Client: Which surface of the target does this binder cover?

Consultant: The target is 6,7-dimethyl-8-ribityllumazine synthase from Pediococcus pentosaceus. The binder, a nanobody, covers a patch of loops, a strand edge and a helix near the C-terminus, rich in charged side chains. All structures and outcomes here are computed predictions, not measurements.

Client: These are the sequences, each numbered sequentially rather than by an antibody scheme.

Target: MTEYLGTFNGSKLKIAIIVARFNDLVTKRLLDGAFQTLAQNGVSKEDIDIYWVPGAFEIPRVAQKISQKGNVDGIITLGAVVRGETSHYESVCSGVTSGIAQIALEGKVPVMFGVLMTENMEQALNRAGGKAGNKGSECATGLLEMIDIEQTIDRE

Starting nanobody: QVQLVESGGGLVQAGGSLKVSCAASGRTDSIRVTAWFRQAPGKEREFVSGIEALGYTKYADSVKGRFTISRDNTKNTVSLQMDSLKPEDTAVYYCAAKFTFRGKLSNQESYQYWGQGTQVTVSS

The starting design is our reference until a variant beats it. What about S30T with F99N?

Consultant: The binder's Ser30 in CDR1 and Phe99 in CDR3 both just graze target Lys14. The pair is predicted to be tolerated, and the reference stays. Both new residues form backbone hydrogen bonds to Lys14, with no evident benefit.

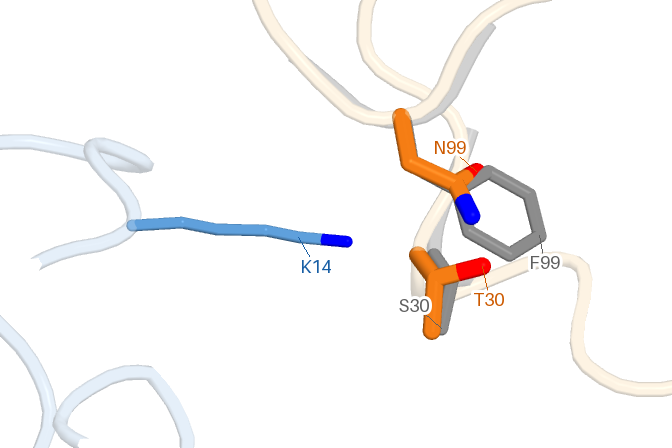
F99N and S30T beside target Lys14, with old side chains gray, new ones orange and target residues blue. The close-ups each come from a single predicted structure, whose polar contacts are dashed; a bond that most other predictions lack is treated as absent in the text.

Client: And L54M with F101W?

Consultant: Leu54 in CDR2 rests on target Lys12. Phe101 in CDR3 lies against target Lys12 and Leu13, with a backbone hydrogen bond to Asp73. This variant scores far below the reference and has no reliable pose. Tryptophan may be too bulky, but either mutation could be responsible.

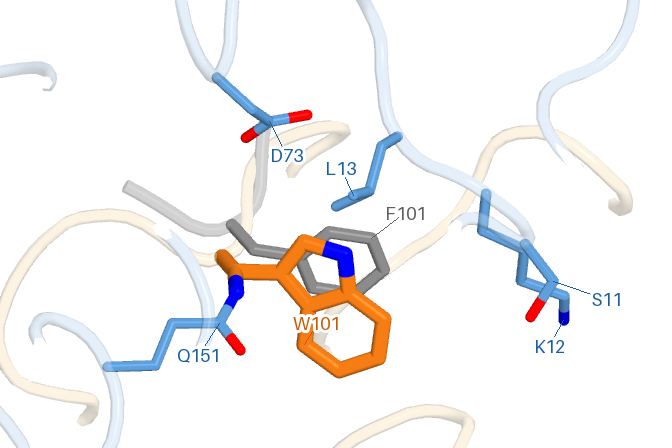
F101W with target Lys12, Leu13 and Asp73.

Client: What does F99Y do?

Consultant: It adds a hydroxyl to the ring that grazes target Lys14. Predicted affinity is essentially unchanged, so Phe99 stays. Binder Tyr99 and Ser30 both gain backbone hydrogen bonds to Lys14, which again seem to count for little.

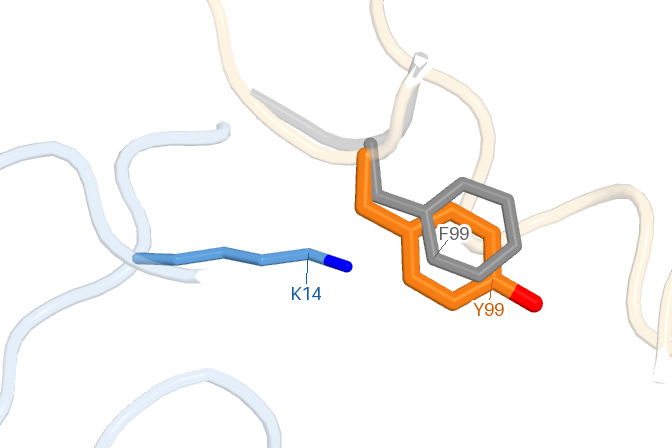
F99Y next to target Lys14.

Client: How about L54R?

Consultant: It puts a long, charged side chain where leucine leans on target Lys12. The mutation is predicted to strengthen binding and becomes the reference. Arg54 hydrogen-bonds to the target's Gln151 and the backbone of Asn9 and Ser11. Its guanidinium group offers several donors, which probably suit this exposed loop well enough to offset the nearby positive charge of target Arg155.

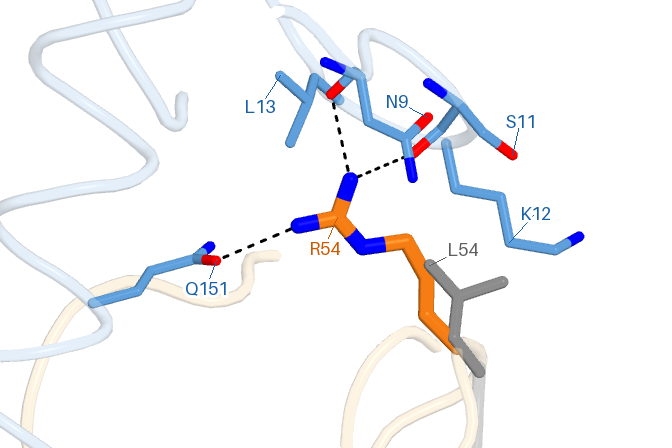
L54R with target Asn9, Ser11, Lys12 and Gln151.

Client: What if R54Q is combined with F101L?

Consultant: Arg54 bridges the target's Asn9 loop and Gln151, while Phe101 covers Lys12 and Leu13. Predicted affinity falls. Of arginine's hydrogen bonds, Gln54 retains only that to the Ser11 backbone, and Leu101 loses Leu13. New salt bridges from binder Arg102 to target Glu150 and Asp154 apparently fail to compensate, though the two mutations cannot be separated.

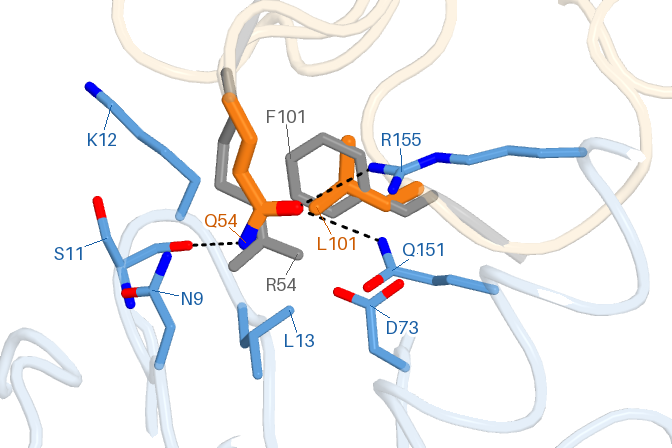
R54Q and F101L with target Asn9, Ser11, Lys12, Leu13 and Gln151.

Client: And F99V with R102Y?

Consultant: Phe99 now has a backbone hydrogen bond to target Lys14. Arg102 in CDR3 lies on target Lys108 and Val109, close to the lysine's like charge. The variant scores above the reference and replaces it. Val99 keeps its bond and adds contact with target Asn71, while Tyr102 keeps the packing without the repulsion. Either change could supply the gain.

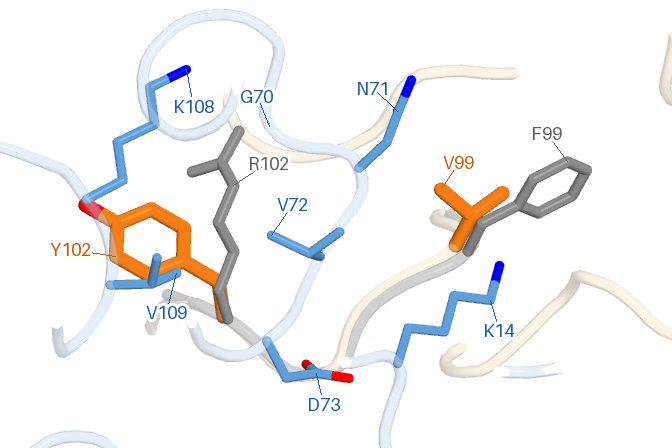
R102Y and F99V with target Lys14, Asn71, Lys108 and Val109.

Client: What happens with Y102K and K104A?

Consultant: Tyr102 sits on target Lys108 and Val109, and Lys104, also in CDR3, rests against target Asp154. Together the mutations are predicted to be damaging. Lys102 keeps the same neighbors, but Ala104 hardly reaches Asp154. Placing a positive charge by Lys108 and removing one by Asp154 could each cost something.

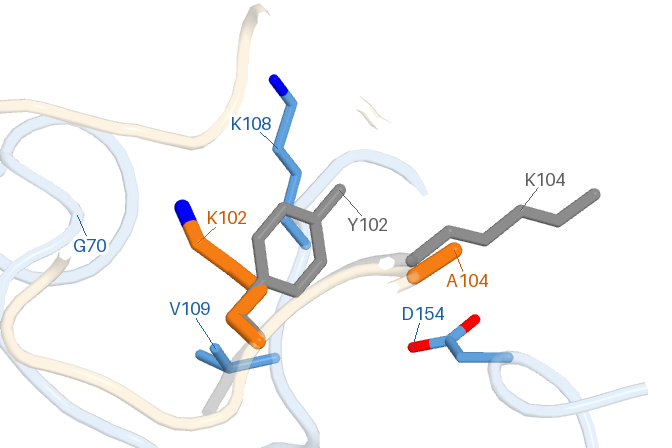
Y102K and K104A with target Lys108, Val109 and Asp154.

Client: How does R54Y with F101L fare?

Consultant: Arg54 bonds to target Asn9, Ser11 and Gln151, and Phe101 lies on Lys12 and Leu13. Predicted affinity falls sharply, and no trustworthy pose emerges. A rigid ring may be unable to replace arginine's bonds, although this pair does not isolate it.

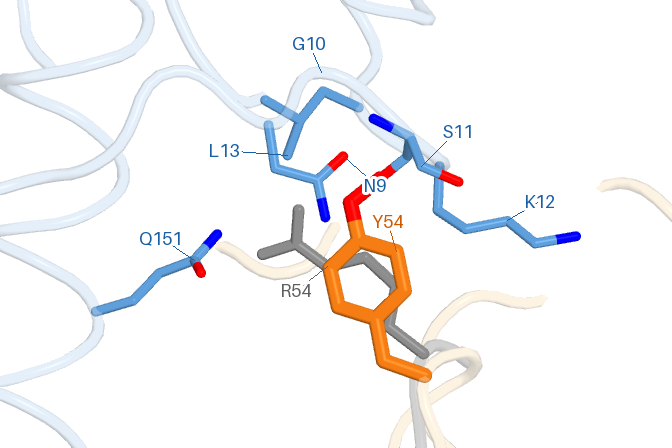
R54Y with target Asn9, Ser11, Lys12 and Gln151.

Client: And R54F alone?

Consultant: It removes the same hydrogen-bonding group from the target's Asn9 loop. This is predicted to be severely damaging, again without a reliable pose. A ring at 54 is thus enough to do the harm, plausibly because it brings bulk and no donors to a polar site.

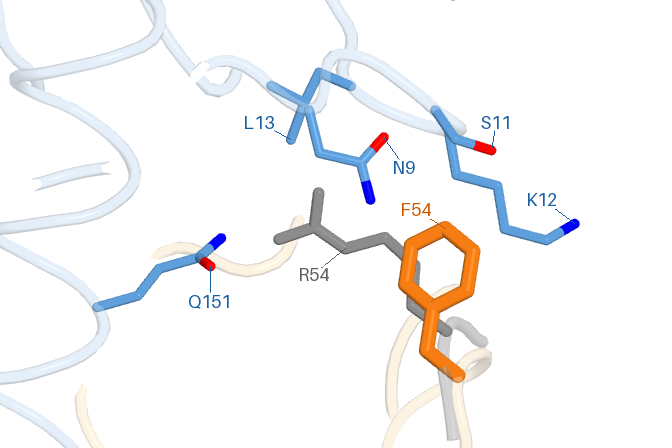
R54F with target Asn9, Ser11, Lys12 and Gln151.

Client: What about S30T with G103S?

Consultant: Both binder residues make backbone hydrogen bonds, Ser30 to target Lys14 and Gly103 in CDR3 to target Asp154. The variant scores level with the reference, which stays. Thr30 keeps its bond, Ser103 only brushes Asp154, and some packing disappears elsewhere. Those lost contacts appear dispensable.

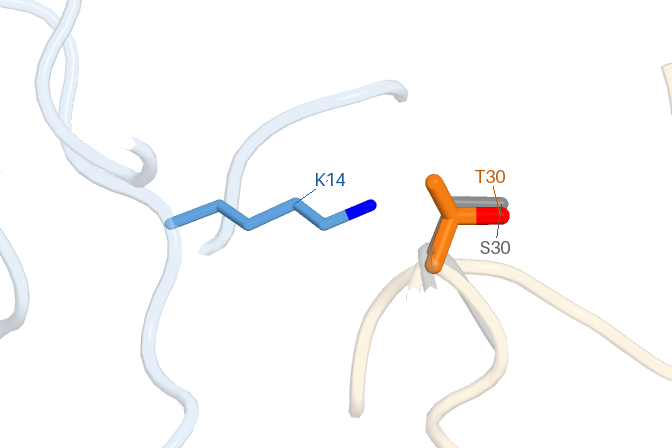
S30T beside target Lys14.

Client: And A53N with T100A?

Consultant: Ala53 in CDR2 lightly touches target Lys12, while Thr100 in CDR3 nestles against target Asn71, Val72 and Asp73. The pair is predicted to weaken binding. Asn53 gains a backbone hydrogen bond to Lys12, but Ala100 has no stable contact. The pose shifts, and binder Arg32 leaves Lys12 and pairs with Asp73. Threonine may hold the nanobody in register, though Asn53 could also contribute to the shift.

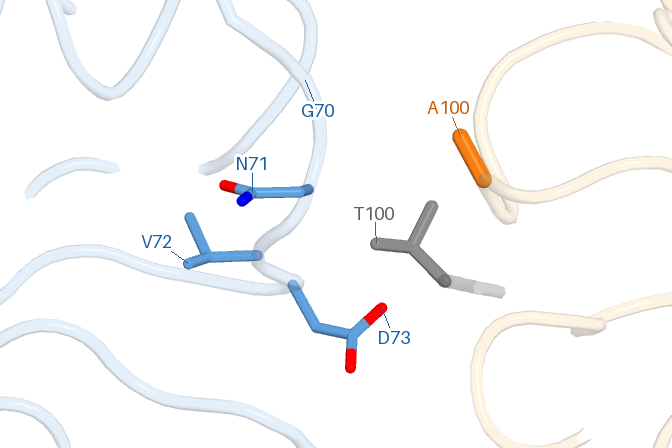
T100A with target Asn71, Val72 and Asp73.

Client: What do R54M and Y102R do together?

Consultant: Arg54 bonds to the target's Asn9 loop and Gln151, and Tyr102 covers Lys108 and Val109. The result scores far below the reference. Met54 merely rests on target Lys12, and Arg102 restores the like charge near Lys108. Both the lost bonds and the repulsion probably matter.

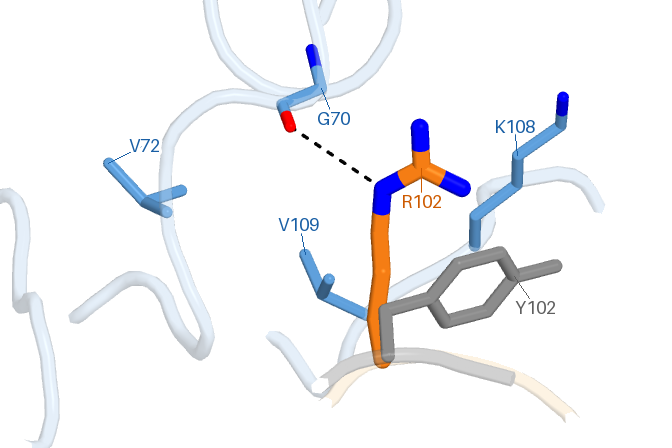
Y102R with target Lys108 and Val109.

Client: How about E52Q with R54L?

Consultant: Glu52 in CDR2 forms a salt bridge with target Arg155, alongside Arg54's bonds to Asn9, Ser11 and Gln151. Predicted affinity falls steeply. Gln52 reduces the salt bridge to a hydrogen bond, and Leu54 only lies against target Lys12. This reverses an earlier gain, so the cost of losing Glu52's charge remains uncertain.

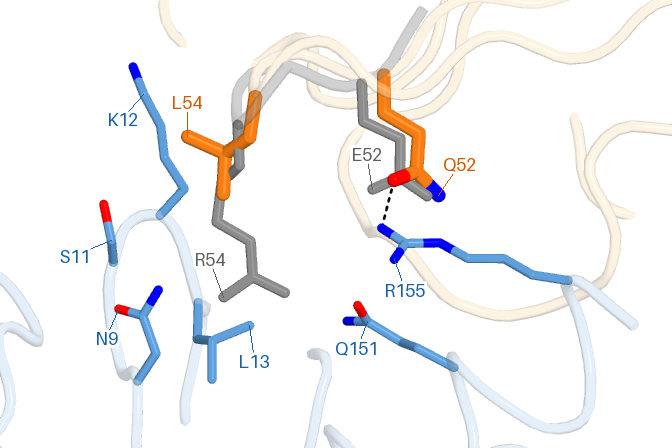
R54L and E52Q with target Asn9, Ser11, Lys12, Gln151 and Arg155.

Client: And Y56L?

Consultant: Tyr56 in CDR2 lies against target Arg155. The mutation is predicted to be damaging. Leu56 still touches Arg155, while binder Gly103 loses its backbone bond to target Asp154. An aromatic face likely suits arginine better, since it allows a cation–pi attraction.

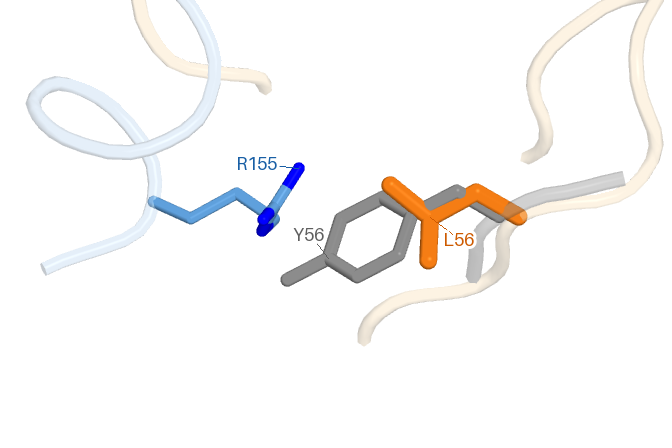
Y56L against target Arg155.

Client: What does R54N do?

Consultant: It shortens the side chain that reaches target Asn9, Ser11 and Gln151, while keeping it polar. The variant scores below the reference. Asn54 makes none of those bonds and only skims target Arg155, suggesting that polarity needs reach here.

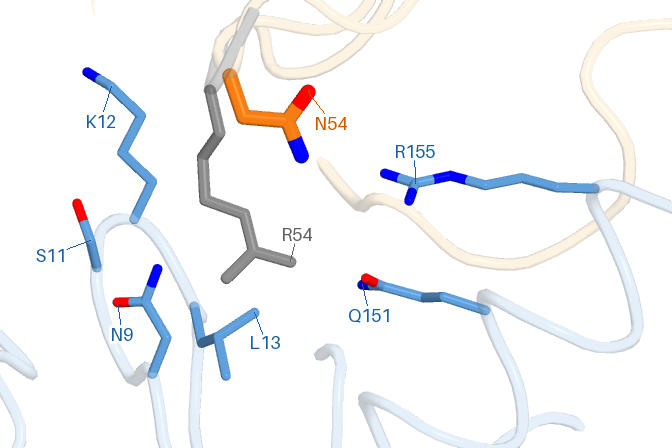
R54N with target Asn9, Ser11, Gln151 and Arg155.

Client: And F101L with S110R?

Consultant: Phe101 lies on target Lys12 and Leu13 and bonds to Asp73 through the backbone. Ser110 in CDR3 has no lasting target contact. The combination is predicted to be advantageous and becomes the reference. Leu101 keeps those contacts and adds a backbone hydrogen bond to target Gln151, which Arg54 releases. Arg110 rests on target Lys108 and bonds to its backbone, and binder Tyr102 gains a backbone bond to Asp73. The wider interface may explain the gain, but neither mutation is isolated. Leucine at 101 is evidently workable, pointing toward position 54 in the earlier F101L pairs.

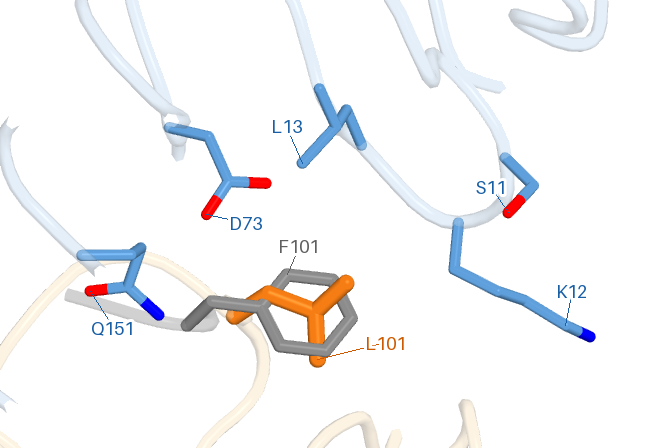
F101L with target Lys12, Leu13, Asp73 and Gln151.

Client: What about T100D?

Consultant: Thr100 fits against target Asn71, Val72 and Asp73. The mutation is predicted to weaken binding greatly. Asp100 just grazes target Gly70, and the pose shifts, with binder Arg32 again leaving Lys12 for Asp73. Repulsion from Asp73 may contribute, but the shift in the alanine variant suggests that losing threonine's fit matters too.

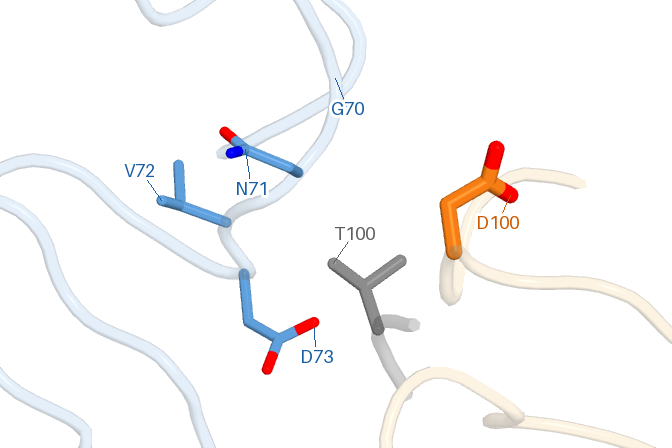
T100D with target Gly70, Asn71, Val72 and Asp73.

Client: Which design is best overall?

Consultant: The one carrying L54R, F99V, F101L, R102Y and S110R. It scores far above the start, with a confidently modelled interface.

Its sequence: QVQLVESGGGLVQAGGSLKVSCAASGRTDSIRVTAWFRQAPGKEREFVSGIEARGYTKYADSVKGRFTISRDNTKNTVSLQMDSLKPEDTAVYYCAAKVTLYGKLSNQERYQYWGQGTQVTVSS

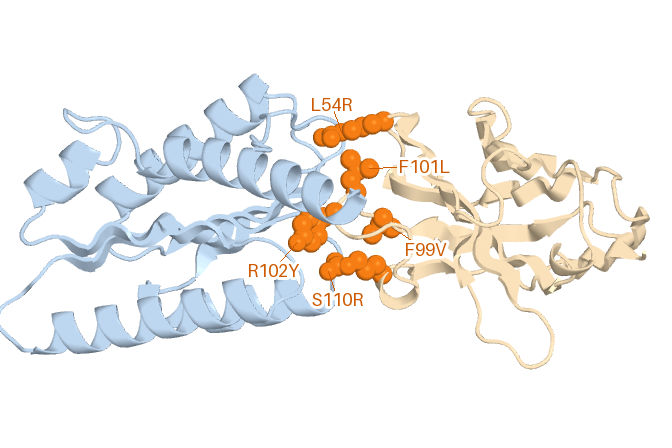
The final complex, with the target pale blue, the binder pale orange and side chains that differ from the start as orange spheres.

Client: So what does this target want from a binder?

Consultant: The predictions favor a long hydrogen-bond donor at binder position 54, with arginine reaching the backbone of target Asn9 and Ser11. They favor threonine at 100 against the target's Asn71 to Asp73 loop, and an aromatic ring at 56 against Arg155. These have the clearest support.

Paired mutations suggest a compact valine at 99, leucine at 101 over target Lys12 and Leu13, and an uncharged tyrosine at 102, which ends up against Asp73, Val109, Pro110 and Glu150. They also support arginine at 110 reaching the Lys108 backbone. The best design retains binder Arg32 paired with target Asp47, Glu52 with Arg155, and Lys104 against Asp154, though their individual worth is untested. Positions 30 and 103 accept small changes.

The predictions argue against rings, hydrophobic side chains or shorter amides at 54, aspartate at 100 and leucine at 56. Less certainly, they disfavor alanine at 100, tryptophan at 101 and a positive charge at 102.